Q: How does a nanobody grip a largely helical surface where oily side chains lie among charged and polar ones? It has to cover the former without stranding the latter away from water. My target is a DUF86 domain-containing protein from Flavobacteriales.

Target: MKHNLGNLERINHILDAIEKIEIITENISMETFNSNMEKYLSVERLLEIIGEAANHISEEVLYDEDNSTPWKLIIGLRNILSHEYFRVDSKTIYQLATKDIVPLKKEILRIKNKLENN

Starting nanobody: EVQLLESGGGEVQPGGSLRLSCAASGFTFSDYAMSWYRQAPGKQREWVSHIFVNGGTYYAESVKGRFTISRDNAKNTLYLQMSSLRAEDTAVYYCARHEGALFGAFMVWGQGTLVTVKP

Predicted structure:
Amino acid sequence: MKHNLGNLERINHILDAIEKIEIITENISMETFNSNMEKYLSVERLLEIIGEAANHISEEVLYDEDNSTPWKLIIGLRNILSHEYFRVDSKTIYQLATKDIVPLKKEILRIKNKLENN
Amino acid sequence: EVQLLESGGGEVQPGGSLRLSCAASGFTFSDYAMSWYRQAPGKQREWVSHIFVNGGTYYAESVKGRFTISRDNAKNTLYLQMSSLRAEDTAVYYCARHEGALFGAFMVWGQGTLVTVKP
């Protein structure tokens, strides 16, 4: 497989961003998160980084199995979060950071393990 | 019990229009992000469009400008207005409820409605 080292680098960038999100949102309520612009904006930026990193991983690696992971939505997170004609509110950012990130982390770890064992 | 029931599929000429509906029951519809997916024969299910709880919308590049997702929370109904239909839009269309904002481990799916675009 060409560029597996590059794919692994991008996967590790995603994991690093996920871990930072987990730290920022550790034991935080939605109400506290919604009133804390520094946390909300930091999480928003980390989600954009995840989408950008995913955009540079080859489709062969991302779509290696039939699953429901919406990689096109994940790759598009920058556009979704900063779209000129609608705004994603802090409640939605909280849900992305606390609910959506969980299955994303599981899938990224599965992909990482597969690449490392090939 | 949570149910999603799609309707409005059918046969249509290229360039034509259809409006799909998804009737939701068994949950507080307004609390959930919703999507449309489609599956052409012999292909993987692919994402088409998404609507957030706050009403923001997002589209796959292949349907942008032709399809419009909307919701009516008072009627517990999700819609997909399709226009300028092409042969490649032929598929079974599914309504999906997300547990998270974009996706989640436990998505709920409808049974699907068939859209066929023919000359």

A: Every structure and outcome here is predicted by a model, and none is measured. Numbering runs sequentially along each chain, not by an antibody scheme. Each substitution is made in the parent, meaning the best binder so far.

Q: Binder Leu102, in CDR3, rests on target Leu96, and its backbone hydrogen-bonds to target Asp100. True or false: Leu102→Phe would outperform the parent.

A: False, it is predicted to underperform. The mutant has no reliable pose, so its contacts are unknown. A rigid ring may fit poorly where the smaller, branched leucine sits.

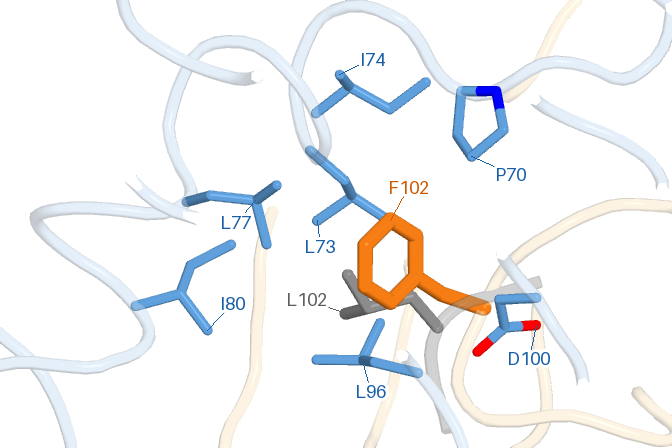
Leu102→Phe, with the old side chain gray, the new one orange and target residues blue, including Leu73, Leu77, Leu96 and Asp100. Only one of the repeated predictions is pictured each time, with dashes for its possible hydrogen bonds; a bond that most other predictions lack is treated as absent in the text.

Q: Binder Phe52, in CDR2, lies against target Ile80, Phe86 and Thr92. I'm worried Phe52→Tyr might wreck binding. Should I be?

A: Yes, binding is predicted to worsen. No dependable pose emerges, but the added hydroxyl may be costly to bury in this mostly nonpolar patch.

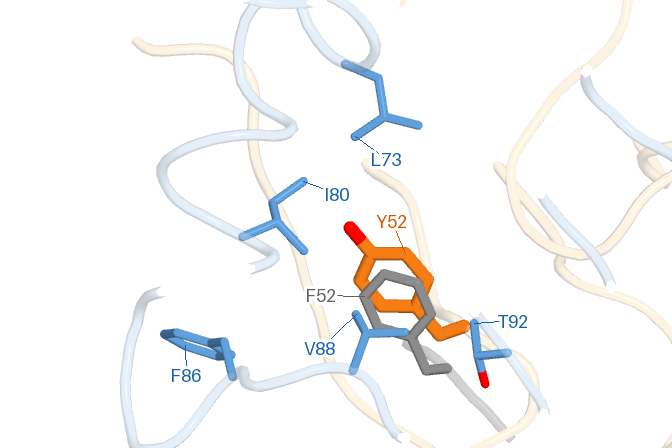
Phe52→Tyr beside target Ile80, Phe86 and Thr92.

Q: Back to binder Leu102, which meets target Leu96 and Asp100. Would Leu102→Lys bind less well than the parent?

A: Yes, less well in the prediction, and its placement is uncertain. Lysine could in principle pair with the aspartate, but both substitutions here suggest a preference for a compact hydrocarbon.

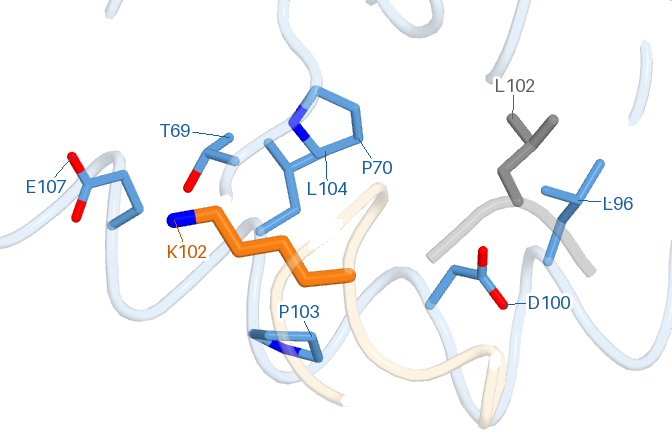
Leu102→Lys laid onto the parent's pose, near target Pro70, Leu96 and Asp100.

Q: Binder Met107, in CDR3, has no consistent contact with the target. True or false: Met107→Glu would outperform the parent.

A: True, it is predicted to bind better, and it becomes the parent. Glutamate makes no steady contact either. Nearby, binder Phe103 gains target Leu77 and Leu96 while leaving Pro103, and the backbone of binder Gly104 bonds to target Asp100. The benefit may come indirectly, through how the loop settles.

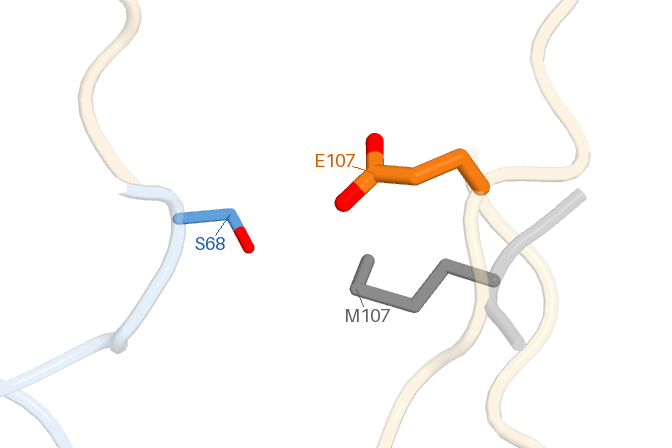
Met107→Glu with target Ser68.

Q: Binder Phe103 nestles among target Pro70, Ile74, Leu77, Leu96, Asp100 and Leu104, with a backbone hydrogen bond to that aspartate. Should I worry that Phe103→Asn might wreck binding?

A: Yes, predicted binding weakens. Asparagine keeps the backbone bond but packs only against target Pro103, and binder Gly104 loses its bond. A small amide probably cannot replace the ring's broad hydrophobic surface.

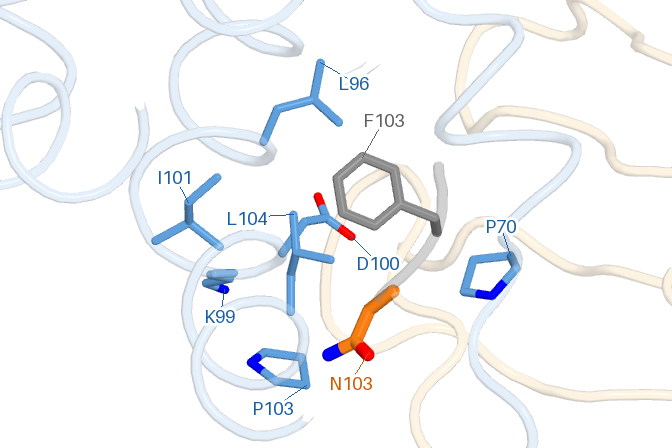
Phe103→Asn among target Pro70, Asp100, Pro103 and Leu104.

Q: Binder Tyr59, in CDR2, makes no lasting target contact. Would Tyr59→Asp bind less well than the parent?

A: No, it is expected to bind better, so Asp59 joins Glu107 in the parent. Aspartate also lacks steady contacts, though neighboring binder Tyr58 now reaches target Gly76. A local adjustment is plausible, but the contacts explain little.

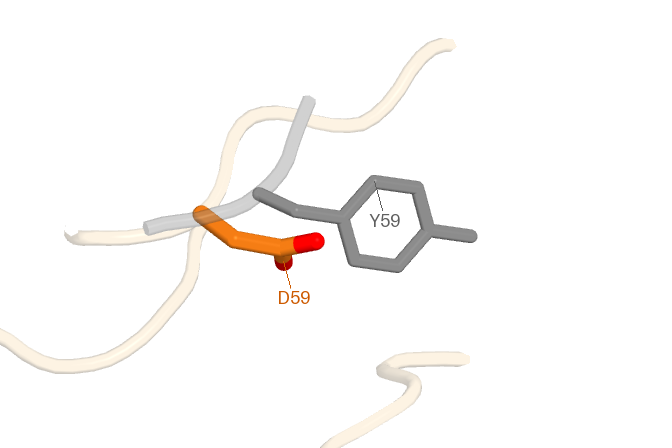
Tyr59→Asp, with no target residue close enough to draw.

Q: Binder Ala101, in CDR3, touches target Leu96 and bonds through its backbone to target Asp100. True or false: Ala101→Tyr would beat the parent.

A: False, it underperforms in the model. The backbone bond survives, but the packing on target Leu96 goes. Binder Phe103 trades target Pro70 for Leu47 and Ile101, and binder Phe52 leaves target Thr92. The large ring seems to displace its neighbors.

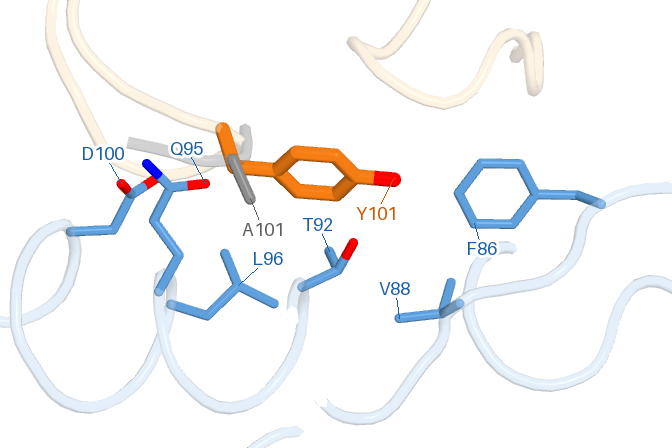
Ala101→Tyr near target Thr92, Leu96 and Asp100.

Q: Binder Phe52 still covers target Ile80, Phe86 and Thr92 in the parent. I'm worried Phe52→Thr might ruin binding. Should I be?

A: Yes, binding is predicted to be far worse, with no trustworthy pose to inspect. Threonine is probably too short and polar to span the patch. Together with the tyrosine mutant, this points to a plain aromatic ring.

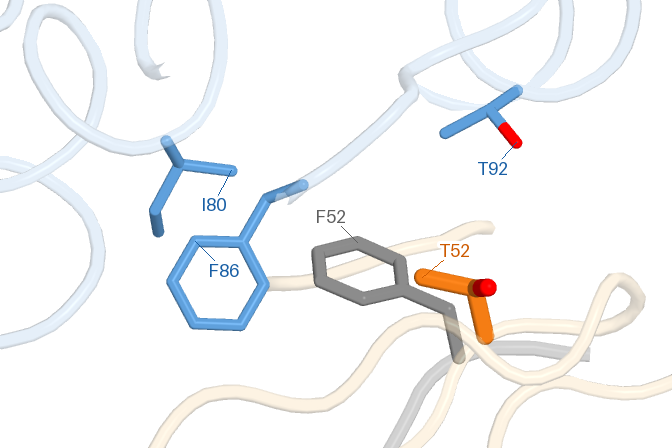
Phe52→Thr with target Ile80, Phe86 and Thr92.

Q: Binder Phe106, in CDR3, leans on target Ser68. Would Phe106→Asp bind less well than the parent?

A: No, it is predicted to bind far better, and Asp106 is carried forward. Aspartate has no steady target contact, while binder Tyr58 gains a hydrogen bond to target Asn79. Removing a bulky ring beside a polar loop may let the nanobody seat better, though that is an inference.

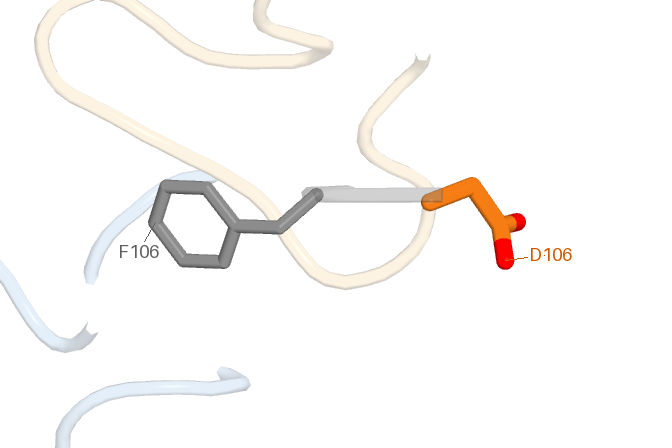
Phe106→Asp, with the earlier binder laid onto the mutant's pose and no target residue close enough to draw.

Q: Binder Asp59 still has no regular partner on the target. True or false: reverting it, Asp59→Tyr, would outperform this parent.

A: False, it is predicted to do far worse. Tyrosine has no steady contact either. Binder Glu99 gains a salt bridge to target Lys99, but binder Gln44, Trp47 and Tyr58 lose contacts with target Tyr63, Pro70 and Gly76, respectively. This position may influence how the whole binding face sits.

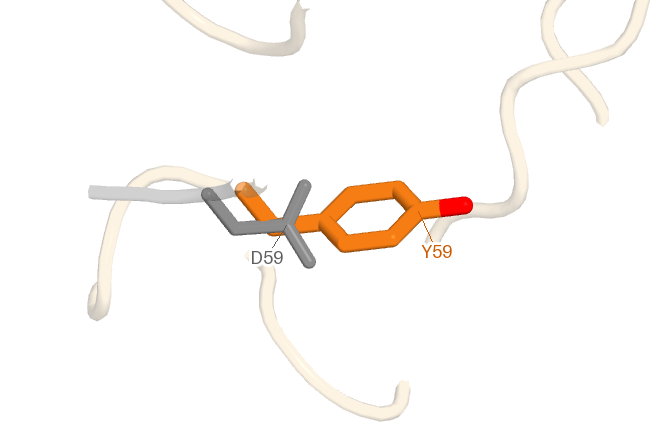
Asp59→Tyr, with no target residue within drawing range.

Q: Binder Phe103 now contacts target Pro70, Ile74, Asp100, Pro103 and Leu104. Should I fear that Phe103→Ile will spoil binding?

A: Yes, computed binding worsens. Isoleucine keeps the backbone bond to target Asp100 and most of the packing, but misses target Ile74. Being hydrophobic seems insufficient without the ring's reach.

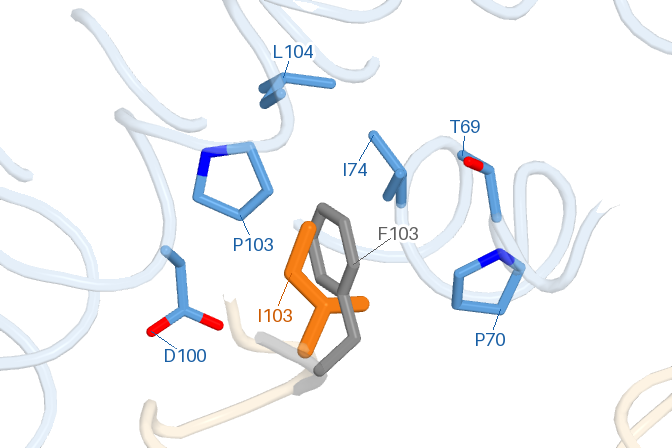
Phe103→Ile among target Pro70, Ile74, Pro103 and Leu104.

Q: Binder Gly56, in CDR2, just grazes target Phe86. Would Gly56→Leu bind less well than the parent?

A: Yes, less well by prediction. Leucine reaches target Arg87, but binder Phe52 comes off target Ile80 and Phe86, and binder Tyr58 loses its bond to target Asn79. The new contact apparently costs more valuable ones.

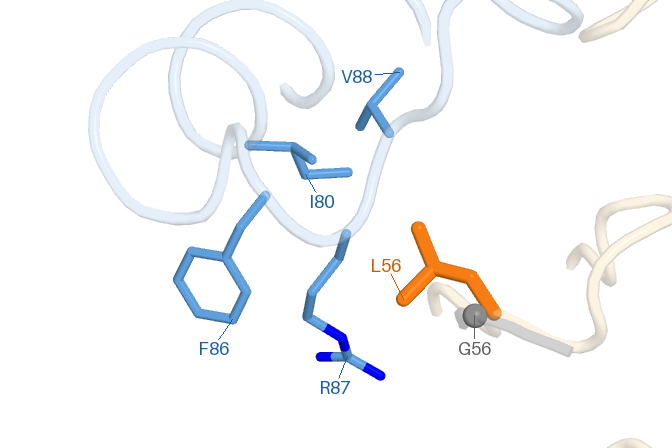
Gly56→Leu near target Ile80, Phe86 and Arg87.

Q: Binder His50, in CDR2, sits against target Leu73. True or false: His50→Trp would outperform the parent.

A: False, predicted binding is far weaker. Tryptophan still meets target Leu73, and binder Glu99 pairs with target Lys99. However, binder framework residues Tyr37 and Gln44 lose hydrogen bonds to the target backbone, and binder Trp47 leaves target Pro70. The bigger ring may wedge the framework away.

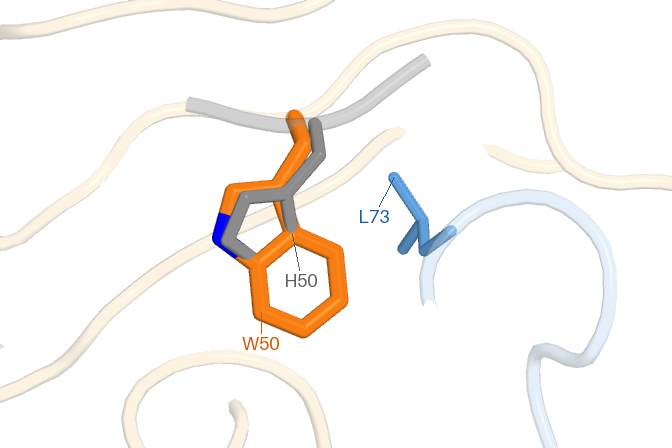
His50→Trp with target Leu73.

Q: Binder Ala105, in CDR3, only brushes target Pro103. I'm worried Ala105→Glu might wreck binding. Should I be?

A: No, it seems to leave predicted binding alone, and the parent stays. Glutamate packs against target Pro103, while binder Phe103 loses its packing on target Asp100. These small changes may cancel.

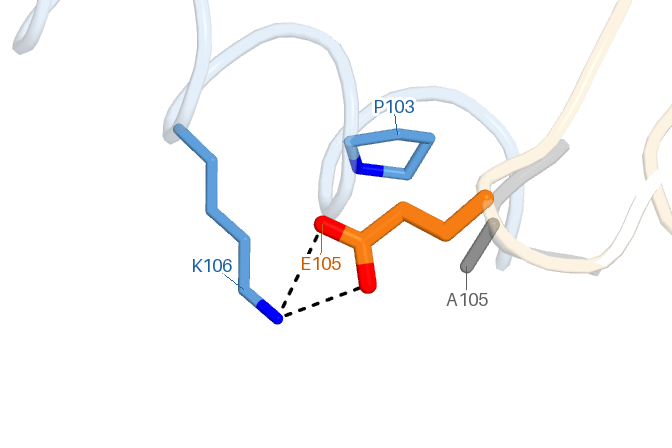
Ala105→Glu beside target Pro103 and Lys106.

Q: Take binder Gly56 again, with its faint touch on target Phe86. Would Gly56→Tyr bind less well than the parent?

A: No, about as well in the model, so glycine stays. Tyrosine lies against target Ile80, His83, Tyr85 and Phe86, and binder Asn54 gains hydrogen bonds to target Asp89 and the Tyr85 backbone. As with leucine, binder Tyr58 loses its bond to target Asn79, but here the added contacts may compensate.

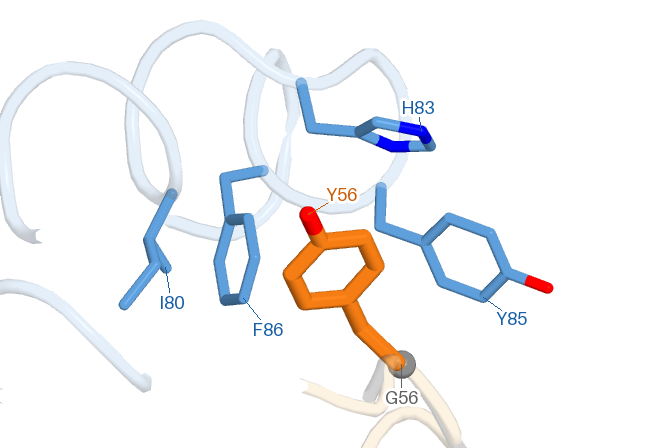
Gly56→Tyr among target Ile80, His83, Tyr85 and Phe86.

Q: Binder Ala101 still meets target Leu96 and Asp100. True or false: Ala101→Tyr would outperform the parent now that it carries Asp106.

A: False, it is predicted to be far worse. Tyrosine keeps the backbone bond and touches target Phe86, Thr92 and Leu96. Yet binder Phe52 again loses target Thr92, and binder Tyr58 loses target Gly76 and its bond to Asn79. Crowding is a likely cause in both backgrounds.

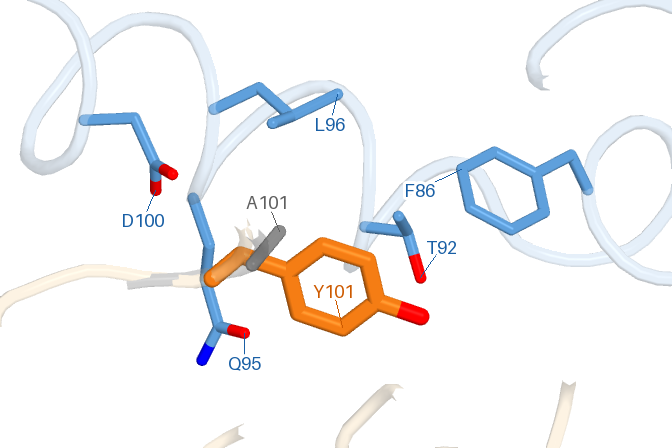
Ala101→Tyr with target Phe86, Thr92, Leu96 and Asp100.

Q: Binder Tyr58, in CDR2, lies along target Leu73, Gly76, Asn79 and Ile80, hydrogen-bonding to the asparagine. Should I worry about Tyr58→Phe?

A: Yes, binding is expected to worsen. Phenylalanine keeps the other contacts but loses target Asn79 altogether, which suggests that the hydroxyl contributes through its hydrogen bond.

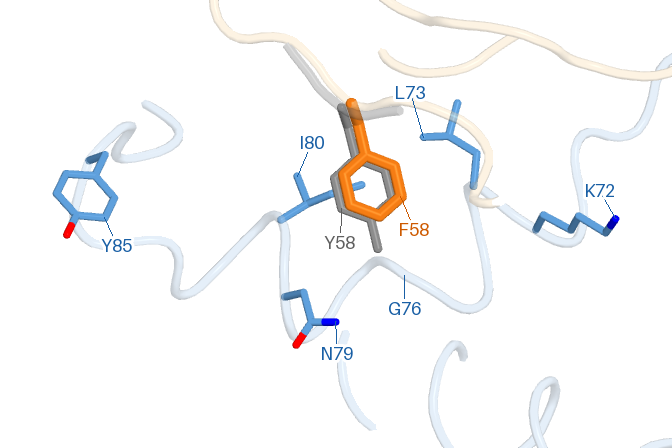
Tyr58→Phe alongside target Leu73, Gly76, Asn79 and Ile80.

Q: With binder Tyr58 on that same stretch of target helix, would Tyr58→Ser bind less well than the parent?

A: Yes, modelled binding is weaker. Serine scarcely reaches target Leu73, and binder Trp47, Phe52 and Leu102 lose some packing, although binder Glu99 pairs with target Lys99. A hydroxyl here probably needs the ring to carry it to its partner.

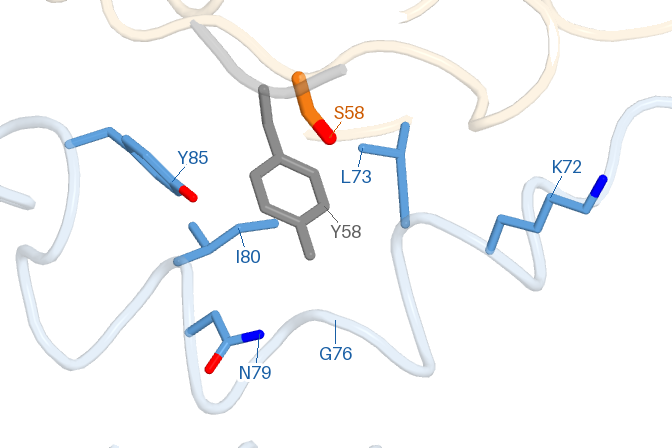
Tyr58→Ser alongside target Leu73, Gly76, Asn79 and Ile80.

Q: Which design comes out best overall?

A: The one with Tyr59→Asp + Phe106→Asp + Met107→Glu. It is predicted to bind far better than the starting nanobody, and its interface is modelled with confidence.

Final sequence: EVQLLESGGGEVQPGGSLRLSCAASGFTFSDYAMSWYRQAPGKQREWVSHIFVNGGTYDAESVKGRFTISRDNAKNTLYLQMSSLRAEDTAVYYCARHEGALFGADEVWGQGTLVTVKP

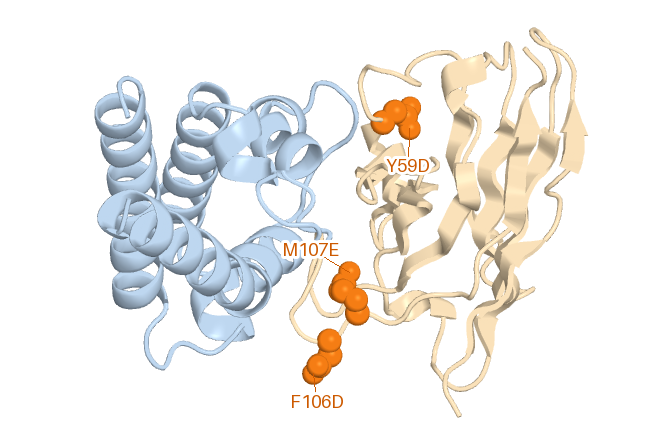
The whole final complex, with the target pale blue, the binder pale orange and the side chains of binder Asp59, Asp106 and Glu107 as orange spheres.

Q: So what does this target want from a binder?

A: The predictions favor closely fitted hydrophobic side chains, supported by hydrogen bonds. In CDR3, that means a small Ala101, an aliphatic Leu102 and an aromatic Phe103, their backbones bonding to target Asp100 while their side chains cover the surface around target Ile74, Leu96 and Leu104.

In CDR2, they favor the plain ring of Phe52 over target Ile80 and Phe86, both the ring and hydroxyl of Tyr58 near target Asn79, and the moderate size of His50 at target Leu73. The binder's framework takes part too, with Trp47 on target Pro70, Lys72 and Leu73, and with Tyr37, Gln39 and Gln44 hydrogen-bonding along the target from Tyr63 to Ser68.

They also favor acidic residues at binder positions 59, 106 and 107. None touches the target steadily, so the benefit may come from the charge or from removing the old side chain, and glutamate at binder position 105 brings no gain.

They disfavor shrinking binder Phe52, Tyr58 or Phe103, adding polarity at binder positions 52, 102 or 103, and adding bulk at 50, 101 or 102. Extra contacts, as at binder position 56, bring no predicted advantage when they displace existing ones.